Mutating an antibody Fv against the ribonuclease VapC

The target was the bacterial ribonuclease VapC: MSFVLDTDHCVAVLRGRLDVNRFVEPGAMLYITAITVSELIYGAHKSDRPEVHMAAIDELLAAVVVLPFDTSAARQTGQLKDGLRRAGLLPGEADLQIAGIVLSYGHTLVTHNRRHFERVPGLELVDWL

The starting Fv, with each chain numbered sequentially, was: VH: QVQLQQSGTELMRPGASVKISCKAFGYNFTLNRMNWMKQRPGQGLDWIGYIFPARGTTTNNRKFKGKATLTVDRSSSTAYMELSSLTSEDSAVYYCAREKLFQYYLDYWGQGTLVTVSA VL: DIVLTQSPTYLAVSLGQRATISCRASESVYEDDINYLHWYQQKPGQPPKLLIYRASDLASGIPARFSGSGSRTDFTLTINPVETDDVATYYCQQGYGLSSTFGSGTKLEIK

A model of the two together, with the target as the first chain:
């Protein structure tokens, strides 16, 4: 079972408020998306102490694997976007791209925002918060 | 259960090198820092440094730069510390300890490895 | 490096009484509502054991008679009531700076 943390989980980890060891078996890898990296970097640059937050993000990146937004993820995102638009359930672009990446790898998305992702067909969800 | 098992006592000569091990059980080895500490007999604790096993990246206390080298073998969930150019000042008990990701405290410690350097 | 100064170096307390151990940091170890100051117990021949993390949070399996308080630079470990099992050396440790550091220790004995 492979887990991809969304942005809110990464923030909880960075702030020391989430112990991932409760959920991840020995030998398993943790993943985040490149989309989440972009959101974390933006948050750090907006903060009143960008260098401190950037250093913490670099430590997170040393511990996890970053999943790219590649062609397979882009295909998933495009199909997903059309389907959700037709159903009137279109979430934000970052959420769509995260979902597309996670679907392309067949991983489980770890999110506290079940409303944003529960309508995504085939997407496995868990909440660690 | 979380357990850290260290290698046994080392009796060394000045100028030699020694590599001690810390095998991790019962948790995800790659997601957590492994820290190393030095404690000379009857004295306090000196932090040597840590390693992130996922990427093998390290941060060392400047006092131990060139003295201590930290490595891991992810397949065996084992951390290593190599001490080089041993002197009597290196005679101590050395501990490994787990630091959970972004928690910044040491929740489980190995039993310690005594290194004695005759001088 | 952040220097941690513990006092007293040696403490003798009667069974059932309160023991108080101080740790003062040369710089604040506080950020974003977290104090990165931790307490450990070490008995002879044993590794240190985590007692209190983040100034005041009790570690798993540690009795409630251990407590921690303080913020930024001034911290206190309290043992109340003191029991025979508490004879040990106690260390504070900070995880805020680039290099982690420990206090010099406080040896607790029963009078």

All structures and outcomes here came from computation, and no affinity was measured.

In the first round, VH Tyr50Ser scored far below the starting design. Tyr50, in CDR-H2, had only grazed the target's Glu59, yet with serine the complex could not be modelled confidently. That faint contact did not explain so large a drop, though the ring may have supported neighbouring loops. The starting design remained the template.

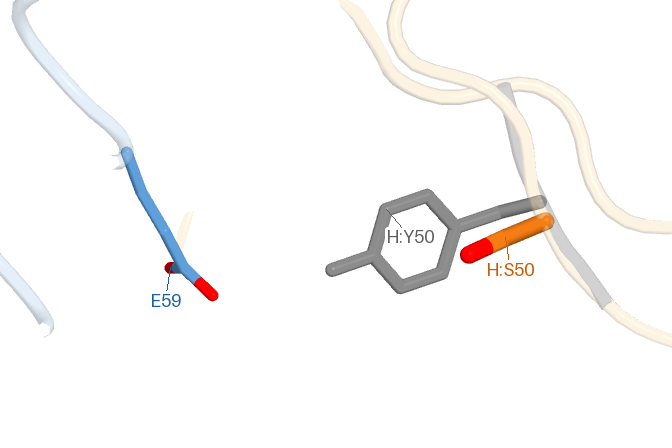
VH Tyr50Ser is shown on the earlier pose near Glu59, with the old side chain gray, the new one orange and target residues blue. Only one of the repeated predictions is pictured each time, with dashes for its possible hydrogen bonds; the description keeps to bonds found in a majority of the models.

VL Asp57Asn/Gly97Asp gave a predicted gain and became the template. Position 57, in CDR-L2, made no steady contact before or after, while Asp97, in CDR-L3, just reached the target's Arg49. The pose shifted: VL Glu31 gained a hydrogen bond to target His53, VH Arg55 gained one to the target's Asp58 backbone, and VH Asn28 lost its hold on the target loop from Glu25 to Ala28. Neither mutation could be credited alone.

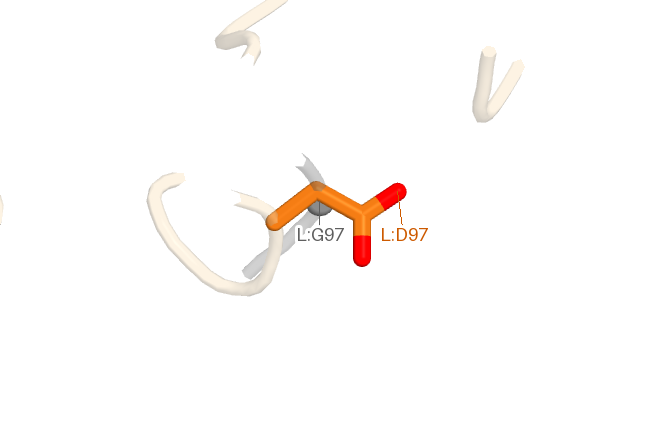
VL Gly97Asp is shown with the old binder laid onto the new pose and no target residue near enough to draw.

The next round, VH Arg33Tyr/VL Ile34Asp, brought a large predicted loss. In CDR-H1, Arg33's salt bridge with target Glu59 became a hydrogen bond from tyrosine. In CDR-L1, Ile34's packing against target Arg15 and Arg17 gave way to a salt bridge with Arg17, and the pose moved. Losing the positive charge beside Glu59 was a plausible cause, although either mutation could have contributed.

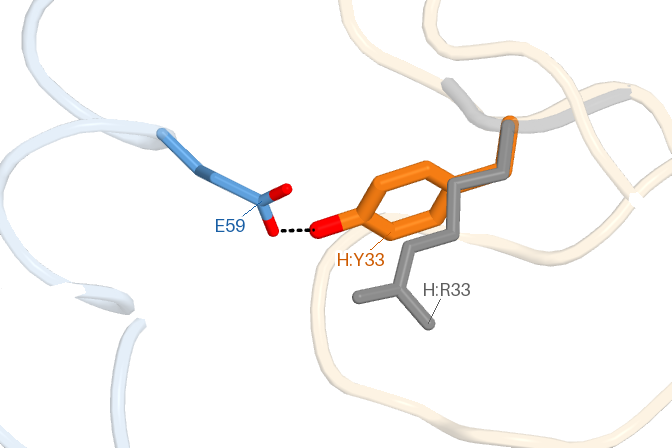
VH Arg33Tyr is shown near target Glu59, with the old binder laid onto the new pose.

VH Arg33Ala/Leu101Tyr also came out far behind the template in the prediction. Arg33 had paired with target Glu59, and Leu101, in CDR-H3, had packed against that same residue, but the variant could not be placed reliably. Both variants lacking Arg33 had now fared badly, suggesting that its salt bridge mattered, although the bulkier tyrosine might also have fitted poorly.

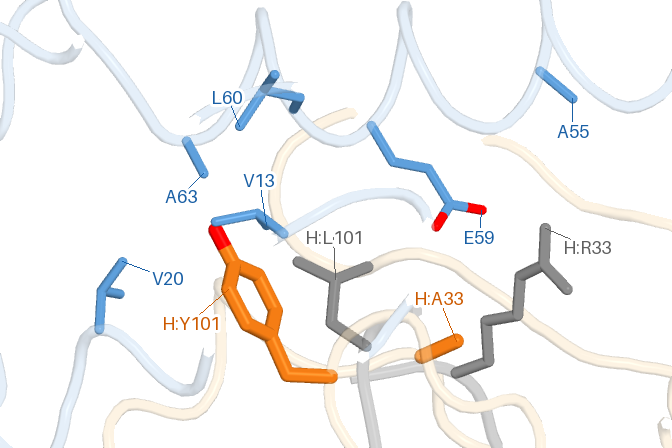
VH Arg33Ala/Leu101Tyr is shown with target Val13, Val20, Ala55, Glu59, Leu60 and Ala63.

With VH Ala54Leu, the Fv was a better predicted binder, and this became the template. Alanine at this CDR-H2 position had scarcely reached the target's Ala62, whereas leucine packed against Met29, Ala63 and Val64. The longer side chain probably helped by covering this nonpolar patch at the end of a helix. The pose also shifted, restoring VH Asn28's hydrogen bonds to the backbone of target Glu25 and Ala28, while VH Arg55 lost contacts.

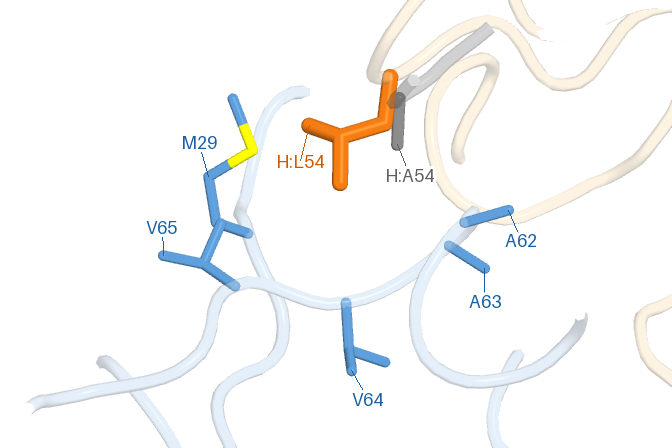
VH Ala54Leu is shown with target Met29 and Ala62 to Val65, with the old binder laid onto the new pose.

VL Val29Ile scored level with the template and was not kept. Neither side chain at this CDR-L1 position touched the target consistently, so the extra carbon presumably had little to offer.

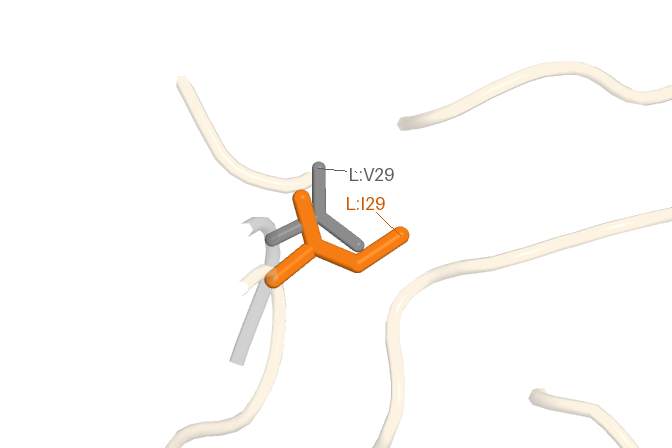
VL Val29Ile is shown with no target residue close enough to draw.

VH Asn28Asp/Leu54Lys likewise left the prediction about unchanged, and the template stayed. In CDR-H1, aspartate gave up Asn28's backbone hydrogen bonds and packing along the target's Glu25 to Ala28 loop. Lys54 traded leucine's nonpolar contacts for a hydrogen bond to the backbone of target Ala62. In the shifted pose, VH Leu31 left target Val24 and Leu30 for Ala63. New contacts may have offset the lost ones.

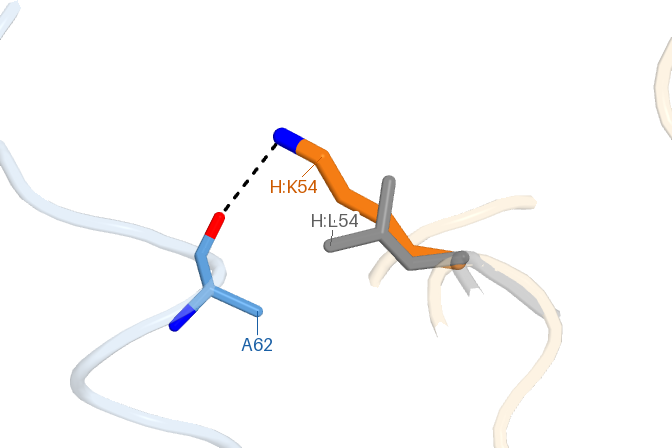
VH Leu54Lys is shown near target Ala62, with the old binder laid onto the new pose.

In the following round, VH Glu99Met/Phe102Gly scored above the template and replaced it. Both positions lay in CDR-H3, and residue 99 had no steady target contact in either form. Phe102 had packed against target Val13, Leu14, Ala56, Glu59 and Leu60, while glycine only brushed Val13, Leu14 and Gly16. Meanwhile, VH Tyr50 gained packing and a hydrogen bond with target Glu59, VH Leu101 reached target Leu60, and VH Tyr104 lost its bond to Glu59. Removing the ring may have let its neighbours settle closer, but the effect of Met99 could not be separated.

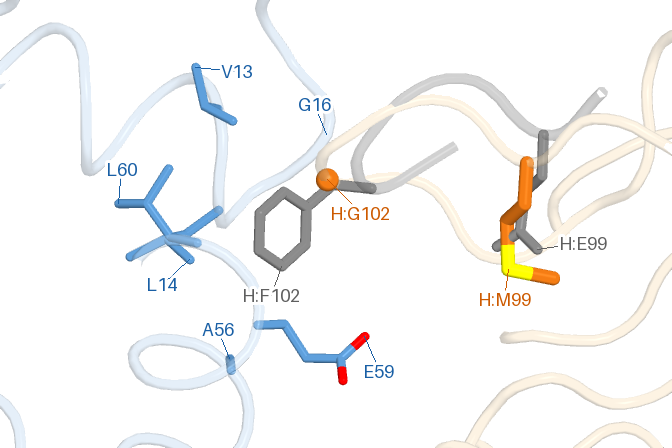
VH Glu99Met/Phe102Gly is shown with target Val13, Leu14, Gly16, Ala56, Glu59 and Leu60.

VH Gly102Ile produced a large predicted loss. Isoleucine recovered much of phenylalanine's packing, against target Val13, Leu14, Ala56 and Glu59, but VH Tyr50 lost Glu59 and VH Phe52 lost target Ala63. This single mutation showed that glycine suited the template better, perhaps because it left room or allowed the loop to bend. Filling a nonpolar site did not in itself improve the prediction.

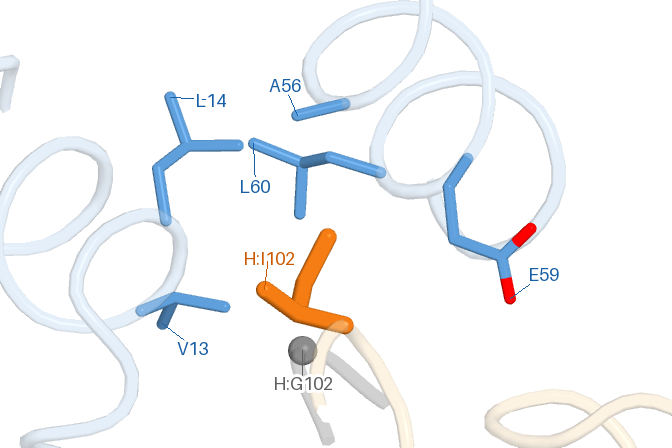
VH Gly102Ile is shown with target Val13, Leu14, Ala56, Glu59 and Leu60.

VH Asn28Lys/Arg55Ile was a poorer predicted binder than the template. Lys28 only skimmed target Pro26 and Gly27, without asparagine's hydrogen bonds. In CDR-H2, Arg55 had bonded to the backbone of target Leu61 and Val64, whereas isoleucine simply packed against Ala62. The pose shifted, and VH Asn32 lost its bond to target Asn21. Both mutations removed bonds to the target's backbone, so either might have been responsible.

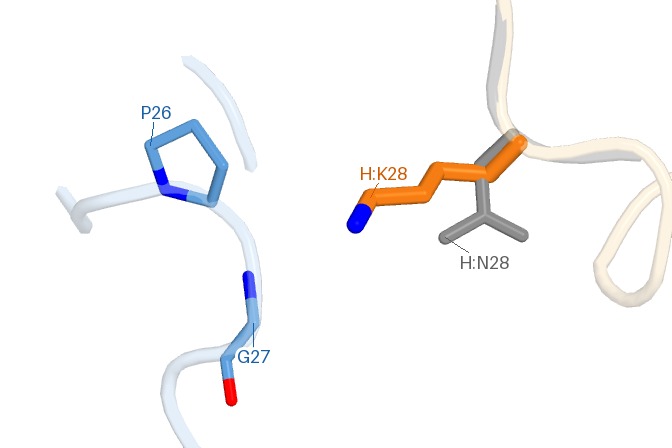
VH Asn28Lys is shown with target Pro26 and Gly27, with the old binder laid onto the new pose.

VL Ile34Tyr/Leu98His made no appreciable difference to the prediction and was not carried forward. Tyr34 kept isoleucine's contact with target Arg15 and added Gly16. In CDR-L3, His98 kept leucine's packing on target Glu59, hydrogen bonded to it and reached Ala55. VH Gln103 and Tyr104 also gained hydrogen bonds. Why these additions brought no gain was unclear, though new polar contacts often only repay the cost of displacing water.

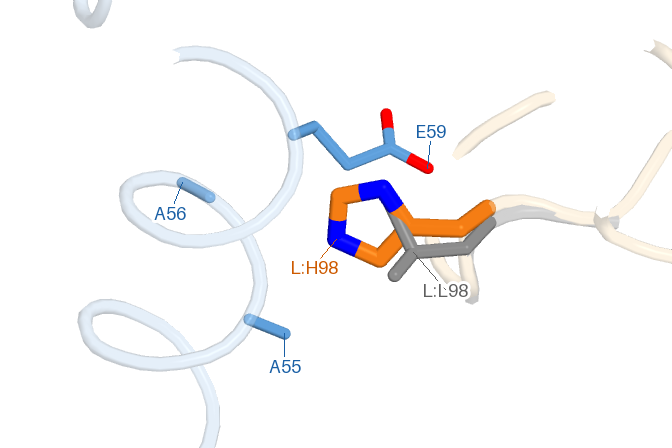
VL Leu98His is shown with target Ala55, Ala56 and Glu59.

VH Asn28Met/Tyr50Lys came out behind in the prediction. Met28 packed against target Val24 and Ala28 in place of asparagine's backbone bonds. Lys50 formed a salt bridge with target Glu59, replacing tyrosine's hydrogen bond and packing. VH Phe52 and Leu54 also lost contact with target Ala63 and Met29, respectively. The new charge pair was not enough to put this variant ahead, but the loss could not be assigned to one mutation.

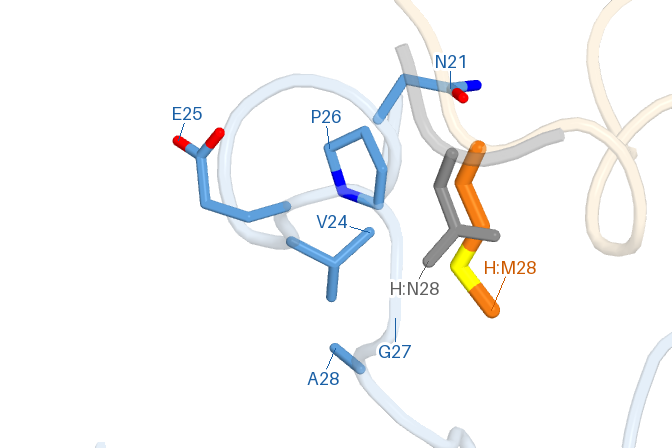
VH Asn28Met is shown with target Asn21 and Val24 to Ala28.

On its own, VH Asn28Asp scored below the template. Aspartate kept a hydrogen bond to the backbone of target Ala28 and touched Gly27, but lost the bond to Glu25 and the packing on Pro26. VH Leu31, Tyr50 and Phe52 also lost packing. Asparagine's amide can donate hydrogen bonds to backbone carbonyls, which a carboxylate cannot, and this probably mattered. The same mutation had been neutral alongside Lys54 on an earlier template, so its cost appeared to depend on context.

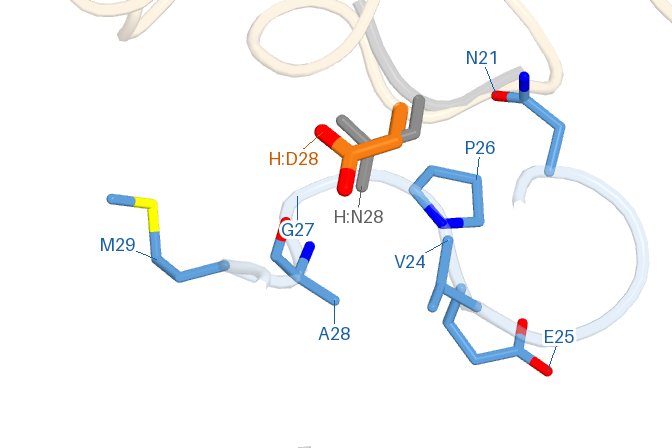
VH Asn28Asp is shown with target Asn21 and Val24 to Met29.

VH Leu54Gly/Gly102Phe scored far below the template. Gly54 hardly reached target Ala62 and gave up leucine's patch on Met29, Ala63 and Val64. Phe102 regained its original contacts, but VH Tyr50 lost its packing on target Glu59 and VH Leu101 lost target Leu60. The result agreed with the single mutations at both positions, though it did not reveal each one's share.

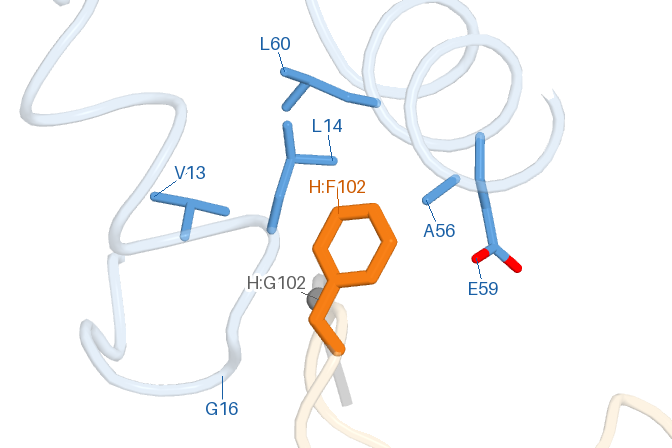
VH Gly102Phe is shown with target Val13, Leu14, Gly16, Ala56, Glu59 and Leu60.

The best design combined VH Ala54Leu/Glu99Met/Phe102Gly with VL Asp57Asn/Gly97Asp. It was a far better predicted binder than the starting Fv, with a confidently modelled interface.

Its sequence was: VH: QVQLQQSGTELMRPGASVKISCKAFGYNFTLNRMNWMKQRPGQGLDWIGYIFPLRGTTTNNRKFKGKATLTVDRSSSTAYMELSSLTSEDSAVYYCARMKLGQYYLDYWGQGTLVTVSA VL: DIVLTQSPTYLAVSLGQRATISCRASESVYEDDINYLHWYQQKPGQPPKLLIYRASNLASGIPARFSGSGSRTDFTLTINPVETDDVATYYCQQGYDLSSTFGSGTKLEIK

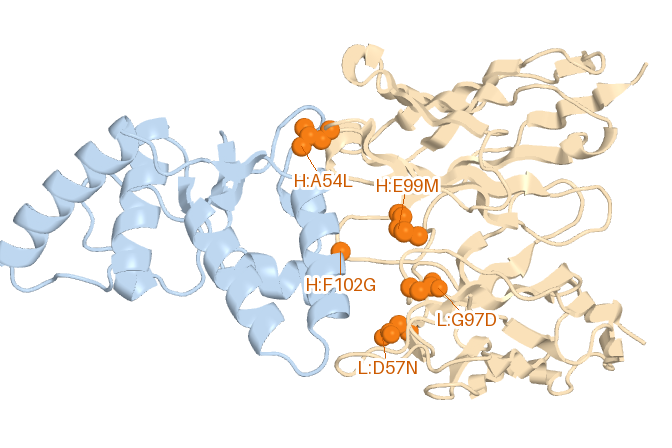
The whole final complex is shown with the target pale blue, the binder pale orange and the side chains that differ from the start as orange spheres.

Overall, the predictions favored a binder that surrounded the target's Glu59 with a positive charge at VH Arg33 and aromatic rings at VH Tyr50 and Phe52. They favored leucine over alanine at VH 54, against target Met29, Ala63 and Val64, and glycine at VH 102, beside a VH Leu101 that covered target Val13, Leu60 and Ala63. Hydrogen bond donors at VH Asn28 and Arg55 suited the exposed target backbone. Salt bridges from VH Lys100 to target Asp19 and from VL Glu31 to target Arg49 were also present, though never tested directly. The changes to avoid, by these predictions, were bulk at VH 102, serine at VH 50, aspartate alone at VH 28 and, on the evidence of paired mutations only, loss of VH Arg33 or Arg55.